Mutating an antibody Fv against a clostridial Coat F protein

The target was a Coat F domain-containing protein from Clostridia: MPLTQAELMQLRENLSSELLMIQKCGVYAAQCTDPQLKQLFSSLQQAHQRHYNTLMRHLGGQQLM

The starting Fv was: VH: QVQLVESGGGLIQPGGSLRLSCAVSGFTLSNALMTWVRQAPGKGLEWVSVIFIAGNTNYADSVVGRFTISRDNSKNTLYLQMNSLRAEDTAVYYCASIESPDDGDDVFAYWGQGTLVTVSS VL: DIQMTQSPSTLSASVGDRVTITCRASQSIFNFLAWYQQKPGKAPKLLIYDASKLQSGVPSRFSGSGSGTEFTLTISSLQPDDFATYYCQQEKNILRITFGQGTKVDIK

Predicted structure:
């Protein structure tokens, strides 16, 4: 079943959100001095990267603007 | 039972064209991320191309502009159109469903047995 | 592109040996790494995914470990069926898939 235009828009918005979260969590982990919190942000980053890859299987790197 | 069967390989002169086919059974190929991977004789694995579920594509730098991945969903068949072939394109070509696993989902990594393309004068 | 480097390129081992193969990524790939086994004239066969998860039907003597940039495939007690070439593959960037160059495991 091909995706509707609304479904494509939601997928693009979700990809952009996941990419932003990957970037933010990476920055937070790098800036954080508490080891447990640093590990939490790194774990969150990995989870967001996995969600991004799941969505990317559909679109394959289309512009996310 | 999942099965991927490549065909269309053979001997071709440089500059020639060849279309490879990959007949898929056991799953609907348009629901999967599908790839071509090649292996030159005695060498390692080299990714060639990918087609994503929505139908957009990407290519290795060594083949971009010359090769086109496509699929025919009514025949459940993946294709690789190879144009302007060069000696360095000589390889066994595999079609594959290579997927990143995630937590809680089944992981499938299916490969065909390959088809040989020889580009020689 | 994410470059994947395996070591050693070849190794010789006897049945019963513990064999260790290393894969290094040029940037962090978290745990997004797969291991494949390939025998001459055959297609690659998936062994390990997510760095450490054993694919269905793969013997438990195979194990994977690591995260970030350093990964290890271990065969705890080498069997005759295990003489093959092994490849790692990063699964982080699915737009540009890359493999390690391979490690050939030969009989000593």
């Amino acid at each position: 079943m091909p995706l509707t235009q609304a479904e494509l828009m939601q997928l693009r918005e979700n990809l952009s959100s996941e990419l932003l979260m990957i970037q933010k969590c990476g920055v937070y982990a790098a800036q954080c001095t508490d080891p447990q919190l640093k590990q939490l942000f790194s774990s969150l980053q990995q989870a967001h990267q996995r969600h991004y890859n799941t969505l990317m299987r559909h679109l394959g790197g289309q512009q996310l603007m | 039972q999942v099965q991927l069967v490549e065909s269309g390989g053979g001997l071709i002169q440089p500059g020639g064209s060849l279309r490879l086919s990959c007949a898929v059974s056991g799953f609907t190929l348009s629901n999967a991320l599908m790839t071509w991977v090649r292996q030159a004789p005695g060498k390692g694995l080299e990714w060639v191309s990918v087609i994503f579920i929505a139908g957009n594509t990407n290519y290795a730098d060594s083949v971009v502009g010359r090769f086109t991945i496509s699929r025919d969903n009514s025949k459940n068949t993946l294709y690789l159109q190879m144009n302007s072939l060069r000696a360095e394109d000589t390889a066994v070509y595999y079609c594959a469903s290579i997927e990143s696993p995630d937590d809680g989902d089944d992981v499938f990594a299916y490969w065909g047995q390959g088809t040989l393309v020889t580009v020689s004068s | 592109d994410i470059q994947m480097t395996q070591s050693p390129s070849t190794l010789s081992a006897s049945v019963g040996d513990r064999v260790t193969i290393t894969c290094r990524a040029s940037q962090s790939i978290f745990n997004f790494l797969a291991w494949y086994q390939q025998k001459p004239g055959k297609a690659p066969k998936l062994l390990i995914y997510d760095a450490s998860k054993l694919q269905s039907g793969v013997p438990s003597r195979f194990s994977g470990s690591g995260s970030g940039t350093e990964f290890t495939l271990t065969i705890s007690s080498l069997q005759p069926d295990d003489f093959a070439t092994y490849y790692c593959q990063q699964e982080k960037n699915i737009l540009r898939i890359t493999f390690g160059q391979g490690t050939k495991v030969d009989i000593k």

All structures were predicted, and each effect came from comparing modelled interfaces, not from measurement.

The first design combined H:F52W, L:F30Q and L:E91Y (H: and L: mark the sequentially numbered heavy and light chains; target residues have no prefix). H:Phe52 had rested against Arg57, Leu59 and Gly60, and L:Phe30 against Gln45, Gln46 and Gln49, while the L:Glu91 backbone hydrogen-bonded to Asn53. Predicted affinity fell. The Fv could not be placed reliably, leaving the cause unclear.

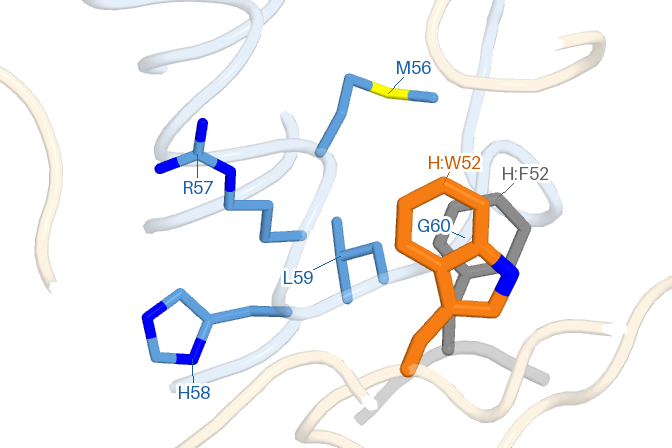
H:F52W, with the old side chain gray, the new one orange, and target residues Met56 to Gly60 blue. These views use one predicted model apiece and draw its polar contacts as dashes; the discussion ignores those that don't recur across predictions.

Next, the starting design received H:N56F, L:K92I and L:L95N. H:Asn56 had hydrogen-bonded to the backbone of Leu59 and Gly60, L:Lys92 had contacted Gln49 and Asn53, and L:Leu95 had touched Met56, Gly60 and Gly61. The calculation favored this combination, which became the best design so far. H:Phe56 lay against Leu59 and Gln63, L:Ile92 stayed on Gln49, and L:Asn95 hydrogen-bonded to the Gly61 backbone. These contacts may have outweighed losses such as L:Asn31's bonds to Gln46 and Arg50, though no mutation could be credited alone.

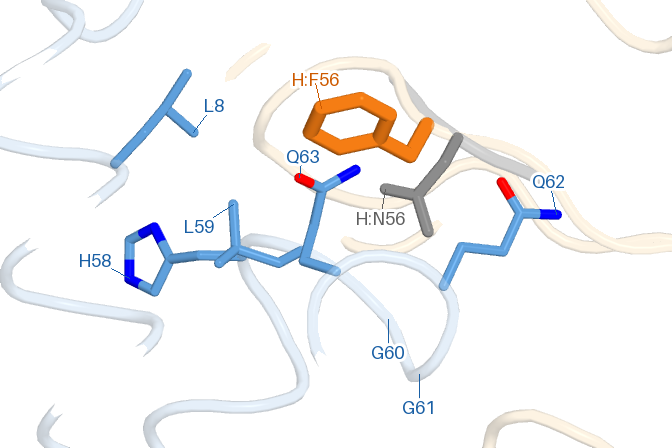
H:N56F beside Leu59, Gly60 and Gln63.

On that background came H:F52Y, H:S100L and H:G104E. H:Phe52 covered Arg57, Leu59 and Gly60, whereas H:Ser100 only grazed Arg57, and H:Gly104 skimmed Arg50, Thr54 and Arg57. Predicted affinity was about unchanged, and the mutations were dropped. The tyrosine preserved the ring's contacts, the leucine found no lasting partner, and the glutamate bonded to Arg57 through its backbone, so the new side chains apparently added little.

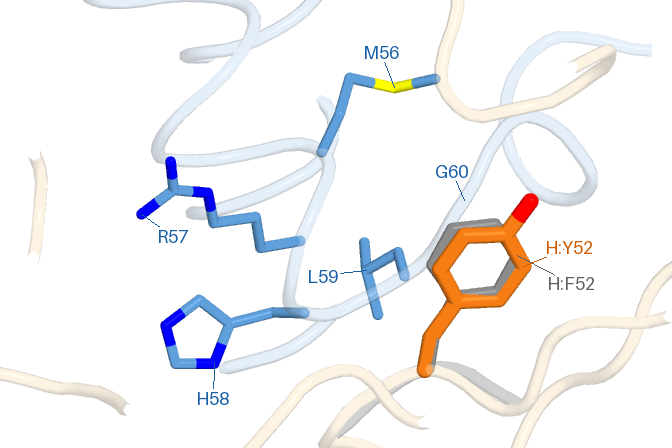
H:F52Y beside Arg57, Leu59 and Gly60.

H:F56Q then replaced the ring lying against Leu59 and Gln63. It was predicted to be tolerated, with no gain, so phenylalanine stayed. Glutamine reached the same residues, suggesting that this contact did not require an aromatic ring.

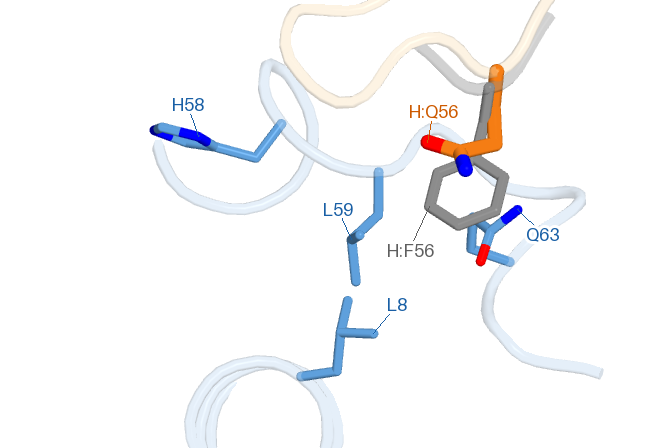
H:F56Q with Leu8, Leu59 and Gln63.

H:D105P removed an aspartate that formed a salt bridge with Arg50 and a backbone hydrogen bond to Arg57. Predicted affinity rose, and the proline was carried forward. It hardly reached either arginine, but neighbouring H:Gly104 gained a backbone bond to Arg57. Proline restricts backbone rotation, and may have steadied CDR-H3 in a shape worth more than the salt bridge.

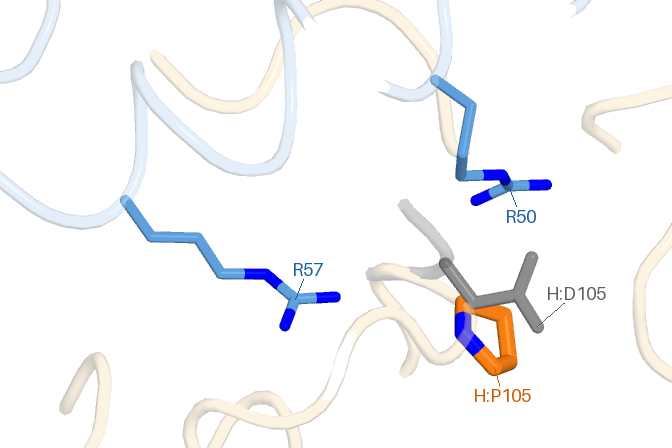
H:D105P near Arg50 and Arg57.

L:I94P put proline in CDR-L3, where isoleucine touched Met56 and Arg57. This was predicted to be harmful and was discarded. The proline retained only Met56, probably because its compact ring could not reach the aliphatic stem of Arg57.

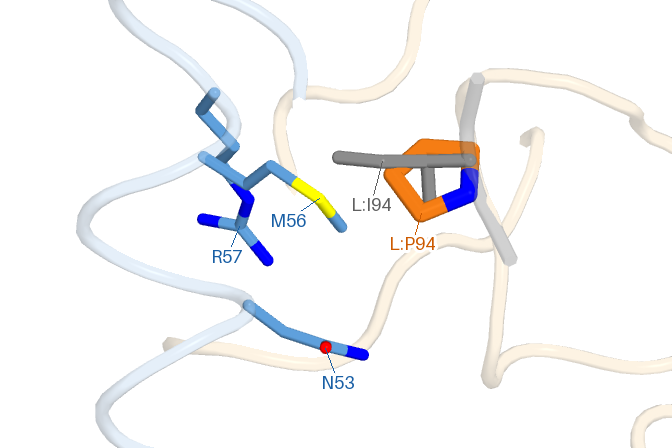
L:I94P with Asn53, Met56 and Arg57.

L:I92V shortened a residue that leaned on Gln49 and bonded to Asn53 through its backbone. The calculation disfavored it, so isoleucine remained. The backbone bond survived but the Gln49 contact disappeared, suggesting that isoleucine's extra carbon supplied useful reach.

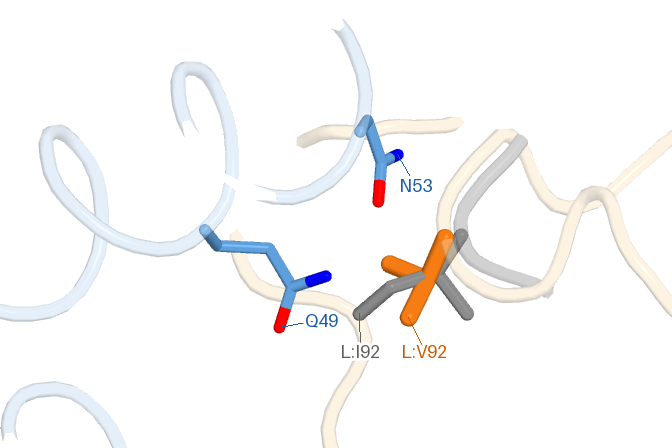
L:I92V beside Gln49 and Asn53.

Another design joined H:P101F, L:F30H and L:N95S. H:Pro101 had brushed Arg57, L:Phe30 had covered Gln45, Gln46 and Gln49, and L:Asn95 had touched Gly60 and bonded to Gly61. Predicted affinity fell, and none was kept. H:Phe101 had no stable partner, L:His30 merely skimmed Gln45 and Gln46, and L:Ser95 held the Gly61 bond but lost Gly60. Looser light-chain packing was a plausible cause, although the effects could not be separated.

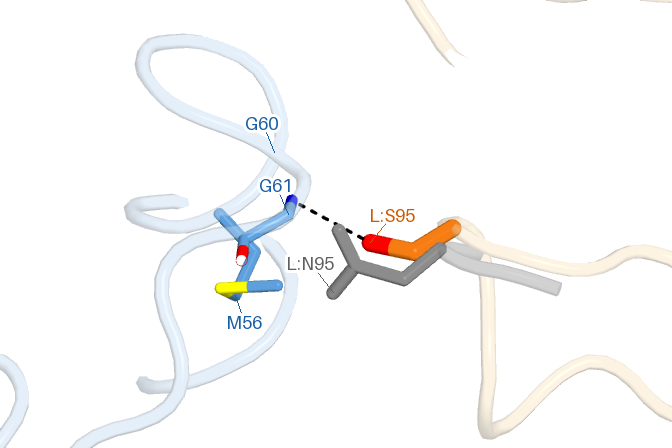
L:N95S with Met56, Gly60 and Gly61.

H:D102E lengthened a residue whose backbone hydrogen-bonded to Arg57. The mutation was predicted to be harmless but no improvement, and was left out. Glutamate made no persistent target contact, so that particular bond probably contributed little.

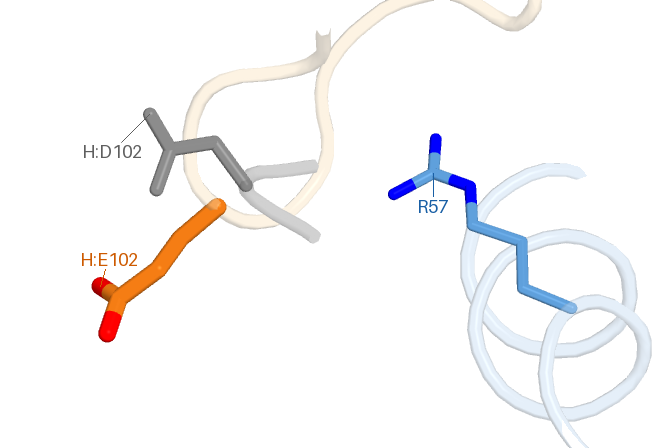
H:D102E near Arg57.

H:I53K, H:A54D and H:F56H changed CDR-H2 together. H:Ile53 had lain against Arg57 and His58, H:Ala54 against Leu3, and H:Phe56, in this model, against Leu8 and Leu59. Main-chain hydrogen bonds also paired H:Ile53 with Arg57 and H:Ala54 with His58. The set was predicted to be severely damaging and was rejected. The new residues still touched His58, Leu59 or Gly60, but the main-chain pairing vanished, as did L:Asn95's contacts. Charged and polar groups probably suited this leucine-rich patch poorly when introduced together.

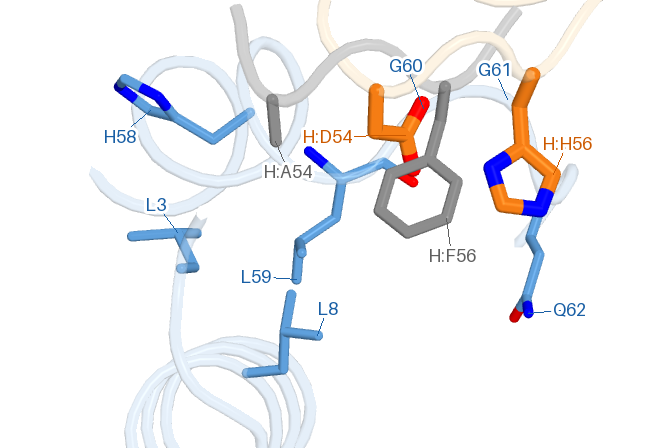
H:A54D and H:F56H with Leu3, Leu8, His58 and Leu59.

H:I53W, H:D103Q and L:E91Y followed. H:Ile53 sat on Arg57 and His58, H:Asp103 lightly met Arg50 and Thr54, and the L:Glu91 backbone bonded to Asn53. Predicted affinity fell sharply, leaving the best design so far in place. No dependable binding arrangement emerged to explain why, though L:E91Y had accompanied the same difficulty earlier.

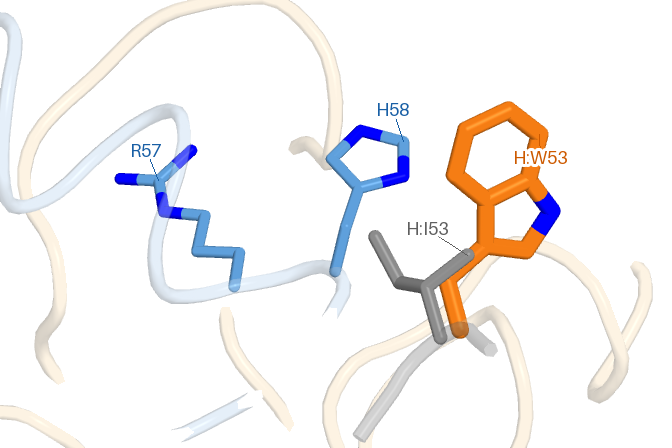
H:I53W, laid onto the earlier design's pose, beside Arg57 and His58.

H:D106Y exchanged an aspartate that hydrogen-bonded to Asn53 and formed a salt bridge with Arg57. It was disfavored by the calculation and set aside. Tyrosine spread over Asn53, Thr54 and Arg57 and bonded to the target backbone, but the salt bridge and H:Gly104's bond to Arg57 were lost. The added surface apparently could not replace the charge pairing.

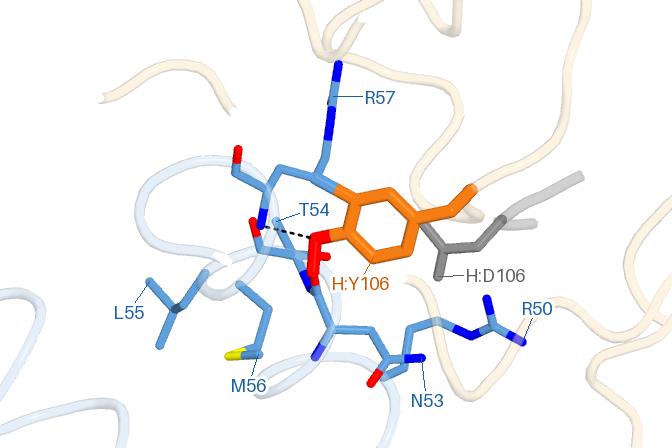
H:D106Y with Asn53, Thr54 and Arg57.

The next design carried H:I53L, H:D103Y and L:F30M. H:Ile53 had contacted Arg57 and His58, H:Asp103 had scarcely reached Arg50 and Thr54, and L:Phe30 had rested on Gln45, Gln46 and Gln49. Together they were predicted to be advantageous, giving a new best design so far. Leucine and methionine preserved their predecessors' contacts, while H:Tyr103 lay across Arg50, His51 and Thr54 and made a backbone bond to Thr54. That added packing was a likely contributor, but it was never tested alone.

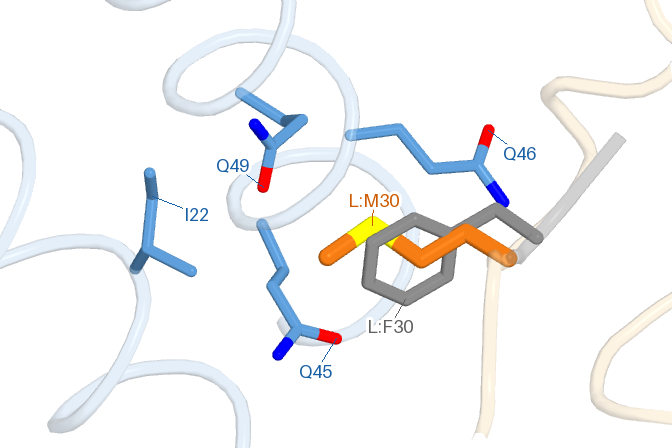
L:F30M with Ile22, Gln45, Gln46 and Gln49.

H:L53D then replaced the new leucine, which touched Arg57 and His58 and paired with the Arg57 main chain. The calculation strongly disfavored it, and leucine stayed. Aspartate gained a salt bridge with Arg57, but the main-chain bonds to Arg57 and His58 broke, and H:Phe52 lost Gly60. The charge seemed to pull CDR-H2 out of register.

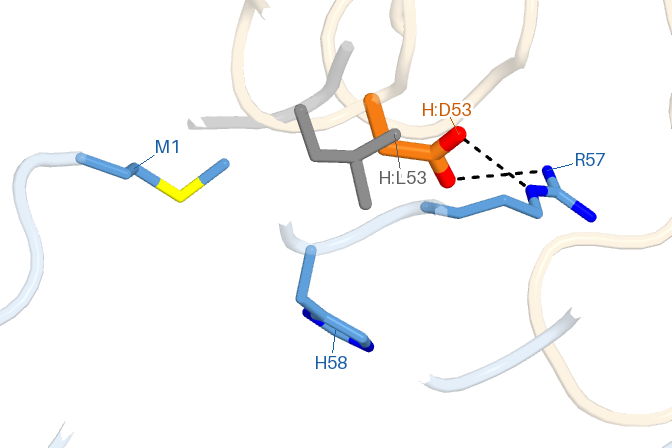
H:L53D near Met1, Arg57 and His58.

In the light chain, L:D50R, L:E91L and L:I92Y were combined. L:Asp50 had formed a salt bridge with Arg50, the other two had made backbone bonds to Asn53, and L:Ile92 had touched Gln49. Predicted affinity fell steeply, and the set was dropped. The modelled complex was too uncertain to interpret. Repulsion between L:Arg50 and the target's Arg50 was plausible, but L:Glu91 had also been replaced again.

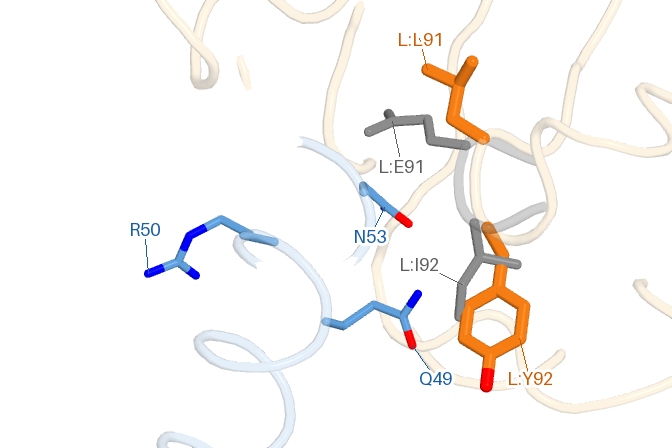
L:I92Y and L:E91L with Gln49, Arg50 and Asn53.

H:D106Y was also tried with H:Tyr103 present, where the aspartate still engaged Asn53 and Arg57. Here it was predicted to be very harmful and was not kept. Tyrosine contacted Asn53, Thr54 and Arg57, but again cost the salt bridge and H:Gly104's bond to Arg57. L:Glu91 also lost its bond to Asn53, perhaps explaining the larger penalty.

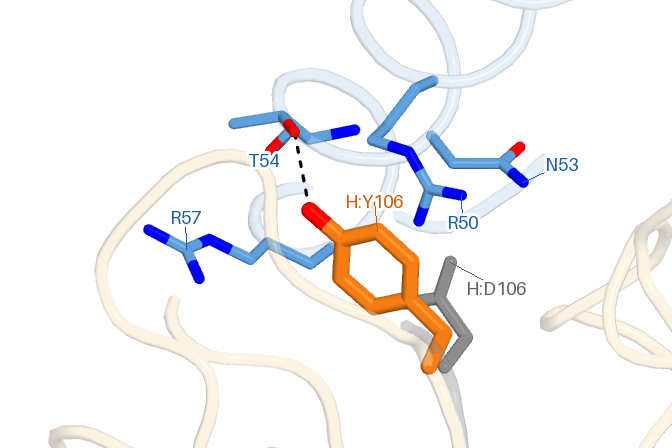
H:D106Y with Arg50, Asn53, Thr54 and Arg57.

The best design overall carried H:I53L, H:N56F, H:D103Y, H:D105P, L:F30M, L:K92I and L:L95N. The calculation favored it greatly over the start, with moderate confidence in its interface.

Its sequence was: VH: QVQLVESGGGLIQPGGSLRLSCAVSGFTLSNALMTWVRQAPGKGLEWVSVIFLAGFTNYADSVVGRFTISRDNSKNTLYLQMNSLRAEDTAVYYCASIESPDYGPDVFAYWGQGTLVTVSS VL: DIQMTQSPSTLSASVGDRVTITCRASQSIMNFLAWYQQKPGKAPKLLIYDASKLQSGVPSRFSGSGSGTEFTLTISSLQPDDFATYYCQQEININRITFGQGTKVDIK

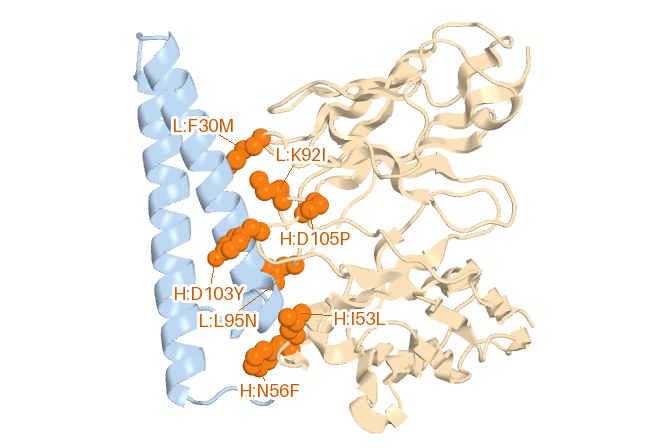
The final complex, with the target pale blue, the Fv pale orange and the mutated side chains as orange spheres.

The predictions favored a binder built around Arg57 and the helical surface on either side. Near Arg57, that meant aspartate at H:106, an aromatic ring at H:52, and leucine or isoleucine at H:53, with small H:Ala54 continuing the main-chain pairing to His58. Isoleucines at L:92 and L:94 supplied reach to Gln49 and Arg57, while proline was preferred to aspartate at H:105. The favored combinations also placed H:Tyr103 and acidic L:Asp50 at Arg50, a sizeable hydrophobic residue at L:30 over the glutamines, polar L:Asn95 by Gly61, and phenylalanine or glutamine at H:56 against Leu59.

The predictions argued against charge at H:53, shortening the CDR-L3 isoleucines, and trading H:Asp106 for bulk. Replacing L:Glu91 also looked risky, although it was never changed alone. New contacts were not favored when they cost the existing backbone bonds around Arg57 and His58.